# Substitutions in a minibinder against chorismate mutase

The target is chorismate mutase from Streptomyces.

Target sequence: MDALTEQATHRSLSRIEQLDHEIIELLLRRREMARELPAPSAPRATDPGFAEAVRAITGRYREHLGGGGELVARAVLVLCHPGQRP

Starting binder sequence: SKLKKKLQSYESPDEAILFLTTTKQFFEFHIDDLKKHGQDSSKIEKALKSITKLRKSFKKTKSLDKKQVDKVEKDMKELNKKYGLPLFDDVQ

A model of the two together, with the target as the first chain:
């Protein structure tokens, strides 16, 4: 690998790293916004509105990103649900 | 089975494992949420046990055991009768 190819590789890796920082920032914002939602008075398992919201989010990711996108949405939902952690 | 088709639709075994992992985590979330509201969580705990066994077996063998898949599907259908959980739109 010559020096010009190594420079191009390093620039591409730096751009990817910047995109990852932006994604992390968006995820941190999303989680904080979810934590600010009012605590529900009943379990979410019995809330059809929660079920529909989960379905809509996972469906939107799948529509734009395919089956891998559905997996990303599921991980985002796990990350952003605030009631599971002390 | 619809769960078997779902798991086989992924590009790699690691993606199928991630699906099972996130499903486990959703079950754990709902169990805790039900308990915090003083409600019975036993149907979700049952599904958590069956999916945990399937995930462990699939990680080890890379093969989907029919009995374990069928057990998870049965437990999920029972959950869907009581709750409207959207985790397996393809499992009804």
């Amino acid at each position: 690998m010559d020096a010009l190819t190594e420079q191009a590789t390093h620039r591409s890796l730096s751009r990817i790293e910047q995109l990852d920082h932006e994604i992390i920032e968006l995820l941190l914002r999303r989680r904080e916004m979810a934590r600010e939602l009012p605590a529900p008075s009943a379990p979410r398992a019995t809330d059809p509105g929660f079920a529909e919201a989960v379905r809509a989010i996972t469906g939107r990711y799948r529509e734009h990103l395919g089956g891998g996108g559905e997996l990303v949405a599921r991980a985002v939902l796990v990350l952003c649900h605030p009631g599971q952690r002390p | 089975s619809k769960l078997k088709k779902k798991l086989q639709s992924y590009e790699s075994p690691d993606e199928a494992i991630l699906f099972l992992t996130t499903t486990k985590q959703f079950f754990e979330f709902h169990i805790d949420d039900l308990k915090k509201h003083g409600q019975d969580s036993s149907k979700i705990e049952k599904a958590l046990k069956s999916i945990t066994k399937l995930r462990k077996s699939f990680k080890k063998t890379k093969s989907l055991d029919k009995k374990q898949v069928d057990k998870v599907e049965k437990d999920m259908k029972e959950l869907n009768k009581k709750y409207g959980l959207p985790l397996f739109d393809d499992v009804q």

All structures and binding outcomes described here come from computation, not from measurement.

## 1. F19L/F29H

The binder substitutions F19L/F29H weaken predicted binding, so the starting sequence remains the working design. Both sit in helix 2. L19 still lies against target L71 and R74 but lacks the backbone hydrogen bond to R74. H29 keeps target H81 and trades R44 and F50 for V78 and Q84. Either change could be responsible.

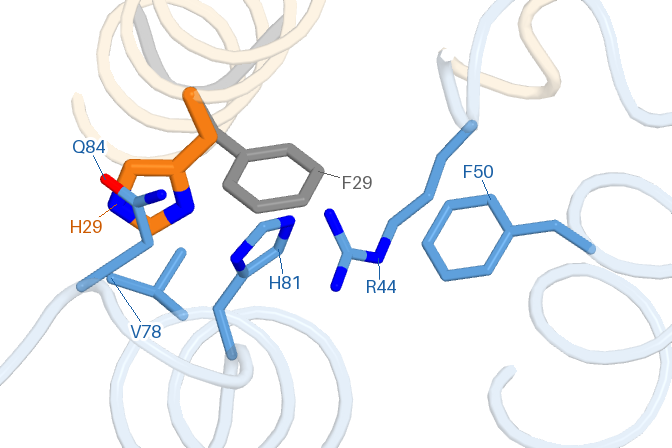
F29H, with the old side chain in gray, the new one in orange, and target R44, F50, V78, H81 and Q84 in blue. Each close-up shows one of several predicted models, with close polar atoms joined by dashes; the text goes by what most predictions agree on, which may be fewer bonds.

## 2. G84N

With G84N, predicted binding is stronger, and this variant becomes the working design. The loop glycine only grazes target A45, A51 and R55. Asparagine forms a backbone-to-backbone hydrogen bond with A45, rests on A51 and hydrogen-bonds to R55, which probably anchors a flexible loop. Binder F26 also gains contact with target H81, and binder D33 with target R44.

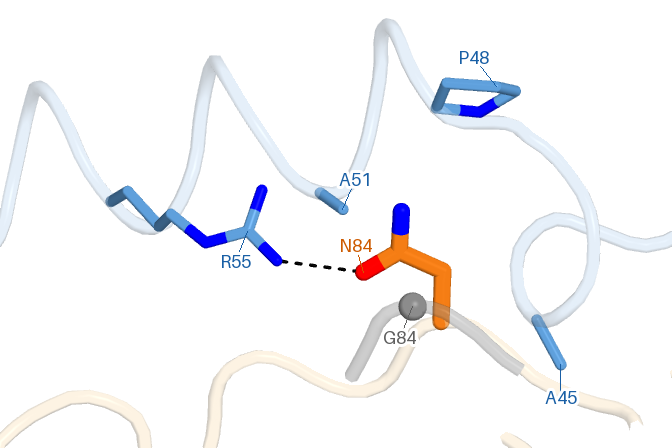
G84N beside target A45, P48, A51 and R55.

## 3. Y10I/D33N/N84E/D89S

Y10I/D33N/N84E/D89S makes predicted binding much weaker and is dropped. Binder I10 loses the tyrosine's contact with target L71. N33 keeps the hydrogen bond to the target R44 backbone but, being neutral, cannot keep the salt bridge. The bridge to target R55 passes from binder position 89 to E84. Losing the charge pair with R44 is a plausible cost, though it is not isolated here.

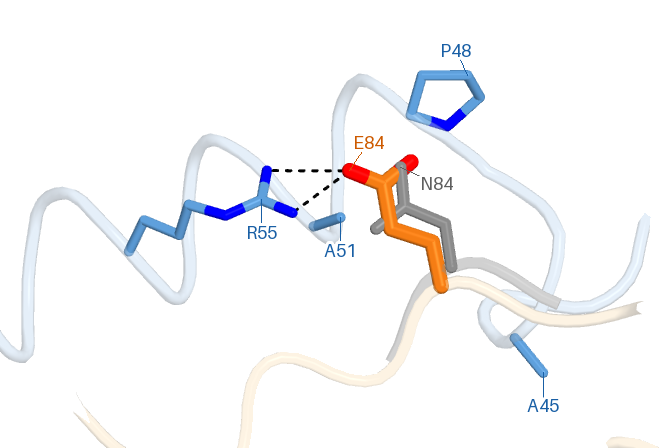
N84E with target A45, P48, A51 and R55.

## 4. Y10F/F29A/H30A/N84E

Predicted binding is weaker for Y10F/F29A/H30A/N84E, and the working design stands. Binder F10 still meets target L71, while E84 keeps the backbone bond to target A45 and pairs with R55. The alanines remove the rings that helix 2 lays over target R44, F50 and their neighbors, which seems the likeliest source of the loss.

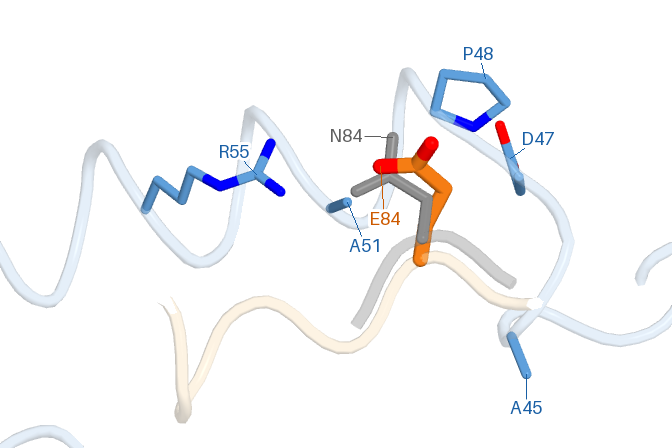
N84E near target A45, D47, P48, A51 and R55.

## 5. D33S/Y83I

D33S/Y83I gives far weaker predicted binding and is set aside. In helix 2, the short serine gives up both the salt bridge to target R44 and the hydrogen bond to its backbone. In the binder loop, I83 retains target A45 but loses T46. Together with variant 3, this suggests that D33 is an anchor, although neither variant changes it alone.

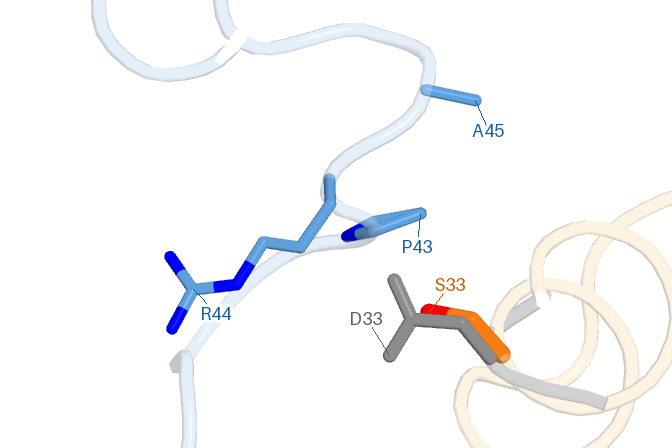
D33S opposite target P43, R44 and A45.

## 6. T22Y

On its own, T22Y weakens predicted binding, so threonine stays. The tyrosine spreads from helix 2 over target L71, R74 and A75, but the threonine's hydrogen bond to R74 disappears. So do the bonds that binder F19 and T23 make to that arginine, and its contact with binder F26. The large ring apparently disrupts a polar network worth more than the surface it covers.

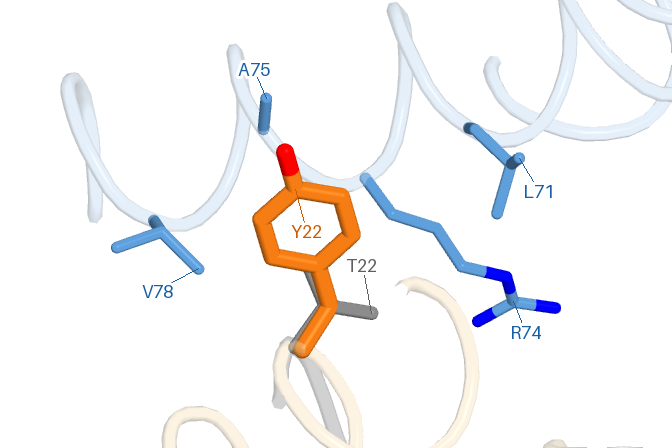
T22Y against target L71, R74, A75 and V78.

## 7. F26E/F29T/K82T/N84E

For F26E/F29T/K82T/N84E, predicted binding is weaker, and nothing is carried forward. Binder E26 gains a salt bridge to target R74 but abandons the phenylalanine's packing, including L77 and V78, and T29 touches only target G83. Binder T82, in helix 4, makes no lasting contact, while E84 retains the backbone bond to target A45. The new charge pair may be poor compensation for the aromatic surface removed.

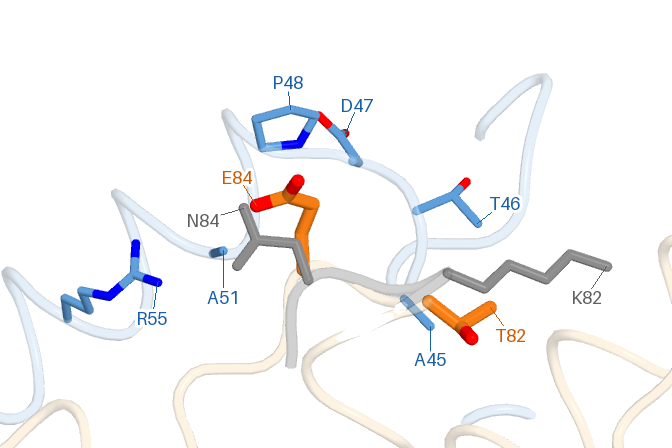
N84E and K82T with target A45, T46, D47, P48, A51 and R55.

## 8. Q25Y/Y83H

The pair Q25Y/Y83H leaves predicted binding weaker and is not kept. Binder Y25 sits on target V78, as the glutamine does. H83 holds target A45 but not T46, and binder F26 loses target H81. Isoleucine at 83 also misses T46, so the tyrosine's reach may matter.

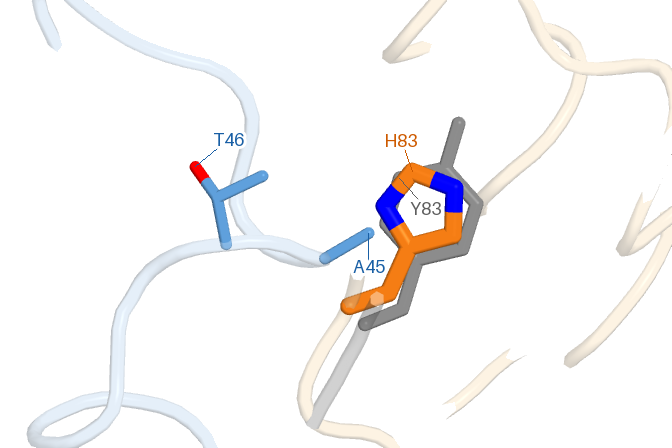
Y83H next to target A45 and T46.

## 9. D90E

Predicted binding is essentially unchanged by D90E, and the working design keeps aspartate. This loop residue lies near the like charge of target E70, whereas the glutamate has no persistent contact. Any repulsion relieved is presumably small.

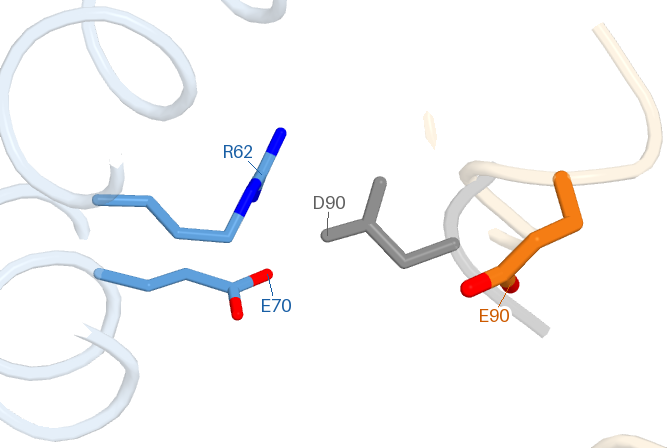
D90E with target R62 and E70.

## 10. T23Q/H30D

T23Q/H30D strengthens predicted binding, and both helix 2 substitutions enter the working design. Q23 preserves the hydrogen bond to target R74. D30 touches only target A45, giving up the histidine's contacts with R44 and F50. Binder F29 also leaves those residues and picks up target V78, while binder Y10 gains a hydrogen bond to target E70. An acid may suit the neighborhood of R44, though no new salt bridge appears and the credit cannot be divided.

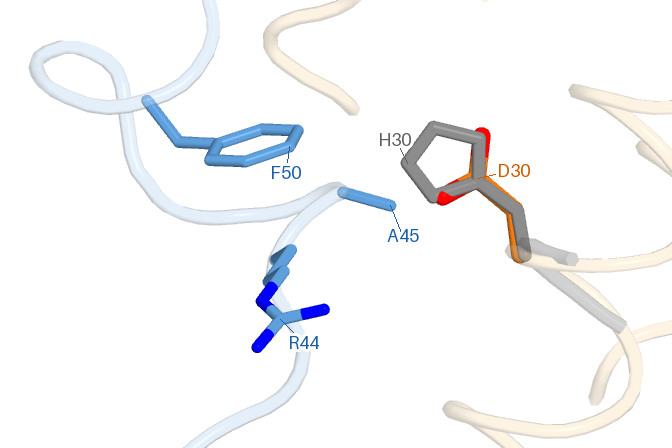
H30D facing target R44, A45 and F50.

## 11. D30M

With D30M, predicted binding is much weaker, so aspartate is retained. Methionine keeps target A45 and adds F50, but binder F29 loses target V78 and binder L85 loses its backbone hydrogen bond to target R55. This single substitution shows that position 30 matters, probably because charge or small size serves better there than extra hydrophobic contact.

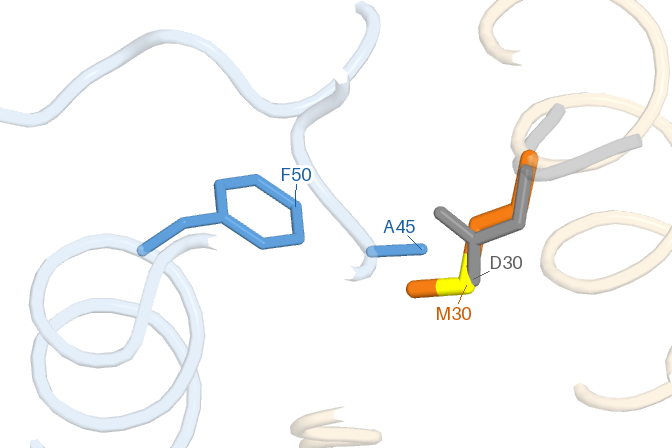
D30M beside target A45 and F50.

## 12. Y10F/D30N/D32N/L85G

Y10F/D30N/D32N/L85G weakens predicted binding sharply and is discarded. Binder F10 and G85 disengage from the target, N30 only brushes target A45, and position 32 stays out of contact. Binder F19 and T22 also lose their hydrogen bonds to target R74. The result fits a role for the charge at 30, but the damage is too widespread to assign.

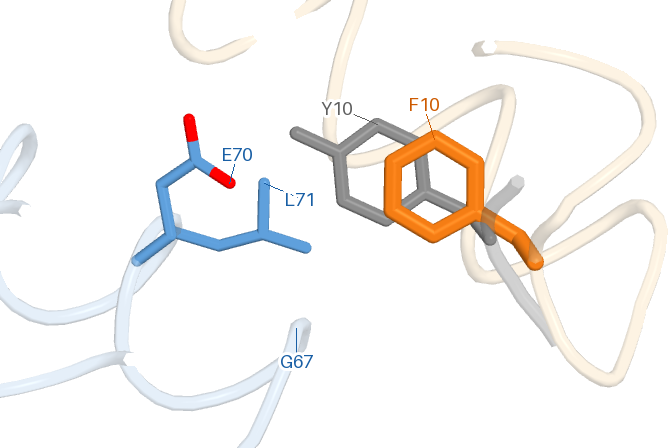
Y10F near target G67, E70 and L71.

## 13. K66P

K66P leaves predicted binding about the same and is not adopted. Neither residue at this helix 4 position engages the target. Proline generally strains a helix, so a neutral result for the interface need not mean that the fold is equally stable.

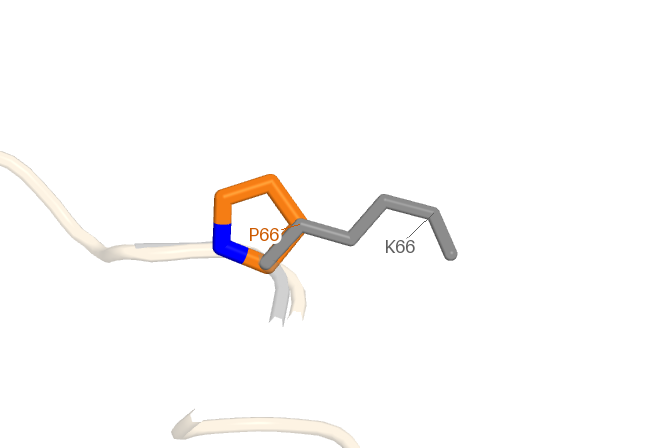
K66P, with no target residue close enough to draw.

## 14. Q23N/F29V/K36R/N84E

The variant Q23N/F29V/K36R/N84E has weaker predicted binding, leaving the working design in place. N23 still hydrogen-bonds to target R74, V29 exchanges target V78 for R44, R36 reaches target Q84, and E84 keeps the backbone bond to target A45. Binder D30 gains a salt bridge to target R44, but binder Y10 loses its bond to target E70, and binder F26 slips off R74. Every variant containing E84 has fared worse, always alongside other substitutions, so its own effect is unknown.

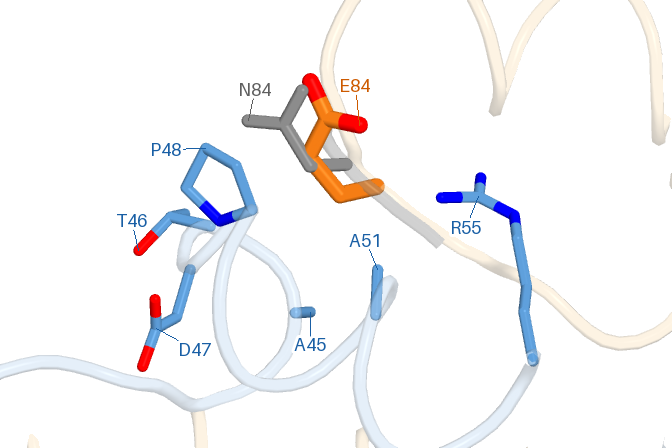
N84E among target A45, T46, D47, P48, A51 and R55.

## 15. F19D/F26V/Y83I/L85Q

Predicted binding is far weaker with F19D/F26V/Y83I/L85Q, which is dropped. The binder cannot be placed reliably, so there are no new contacts to interpret. In the working design, F19 and F26 cover target L71, R74, L77 and V78, while Y83 and L85 meet target A45. Removing nonpolar surface from both regions probably leaves too little to define the complex.

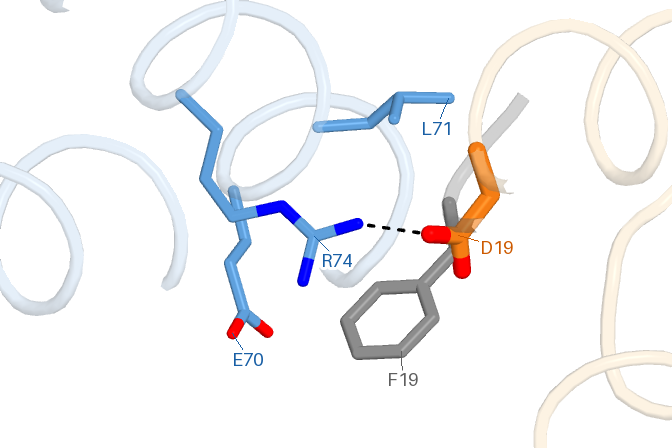
F19D with target E70, L71 and R74.

## 16. D65S

D65S makes no appreciable difference to predicted binding, and the working design is unchanged. Neither aspartate nor serine in this binder loop has a lasting contact with the target, so the charge seems dispensable.

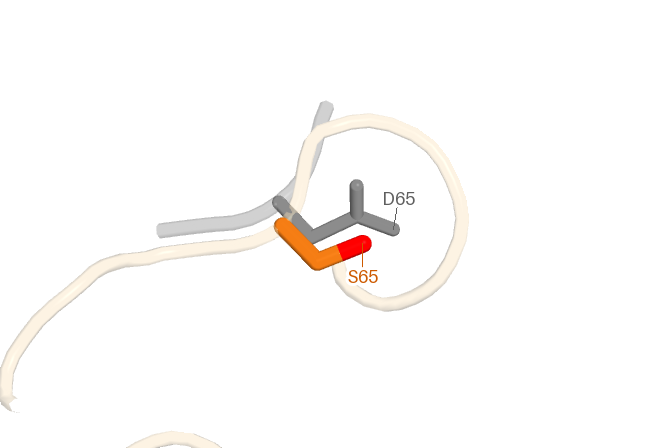
D65S, with no target residue near enough to show.

## 17. E15Q/T52I/D65S/F88K

E15Q/T52I/D65S/F88K yields stronger predicted binding and becomes the working design. Q15 in helix 2 rests on target L71, as the glutamate does, while I52 in helix 3 and the loop residues S65 and K88 stay clear of the target. Binder N84 gains target T46, and binder D89 loses its salt bridge to target R55. These contacts do not explain the gain, and only D65S has been tried alone, with no clear effect.

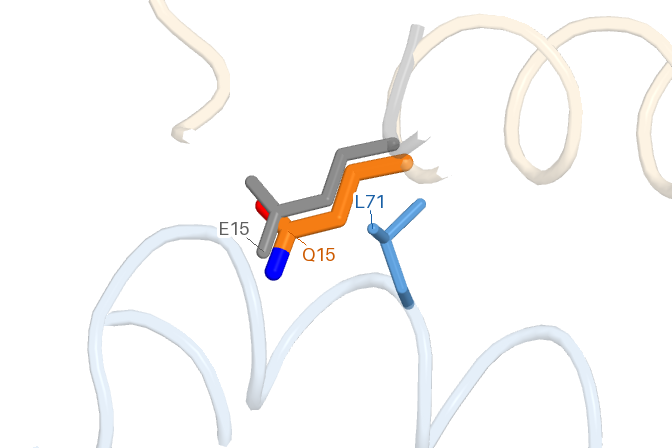
E15Q against target L71.

## 18. F26M/D30F

With F26M/D30F, predicted binding is weaker, and neither substitution is kept. Binder M26 merely skims target V54, R74 and V78, in place of the ring's packing against R74, L77 and V78. Binder F30 covers target R44, A45 and F50. As with methionine at 30, added hydrophobic contact brings no net benefit, though the loss of F26 may contribute here.

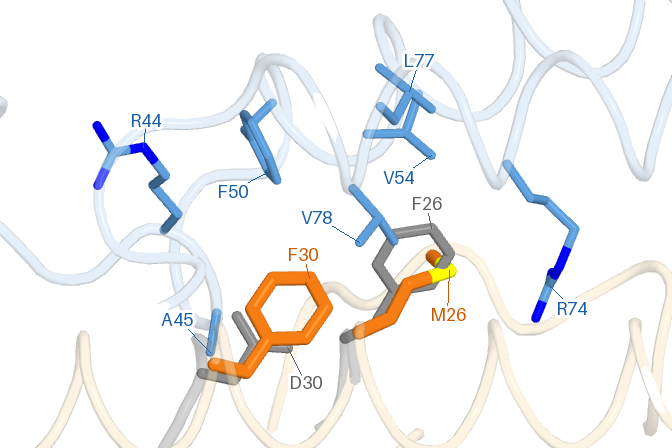
F26M and D30F with target R44, A45, F50, V54, R74, L77 and V78.

## The final design and what the target favors

The best design is variant 17, carrying E15Q/T23Q/H30D/T52I/D65S/G84N/F88K. Its predicted binding is much stronger than that of the starting design, and its interface is modelled with confidence.

Final binder sequence: SKLKKKLQSYESPDQAILFLTTQKQFFEFDIDDLKKHGQDSSKIEKALKSIIKLRKSFKKTKSLSKKQVDKVEKDMKELNKKYNLPLKDDVQ

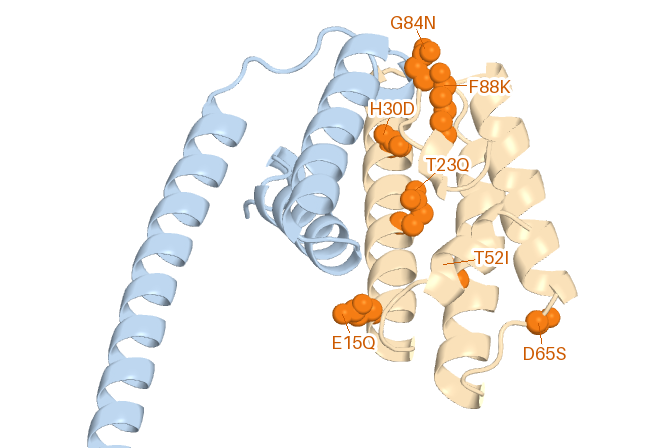
The final complex, with the target in pale blue, the binder in pale orange, and side chains that differ from the start as orange spheres.

Along the target helix bearing L71, R74, L77 and V78, the predictions favor aromatic binder residues at 10, 19, 26 and 29, although the evidence comes from combined substitutions. They also favor hydrogen bonds to target R74 from a compact T22, from Q23 and from the F19 backbone.

Around target R44, A45 and T46, they favor aspartates at binder positions 30 and 33, with D33 supplying the salt bridge. The binder loop fares best with Y83, N84 and L85, and the clearest single gain is asparagine over glycine at 84, which brings a backbone bond to target A45.

The predictions argue against a bulky ring at binder position 22, large hydrophobic residues at 30, neutralizing D33, and replacing the interface phenylalanines with small or polar side chains. An added contact or salt bridge tends not to pay when it displaces the interactions around target R44 and R74.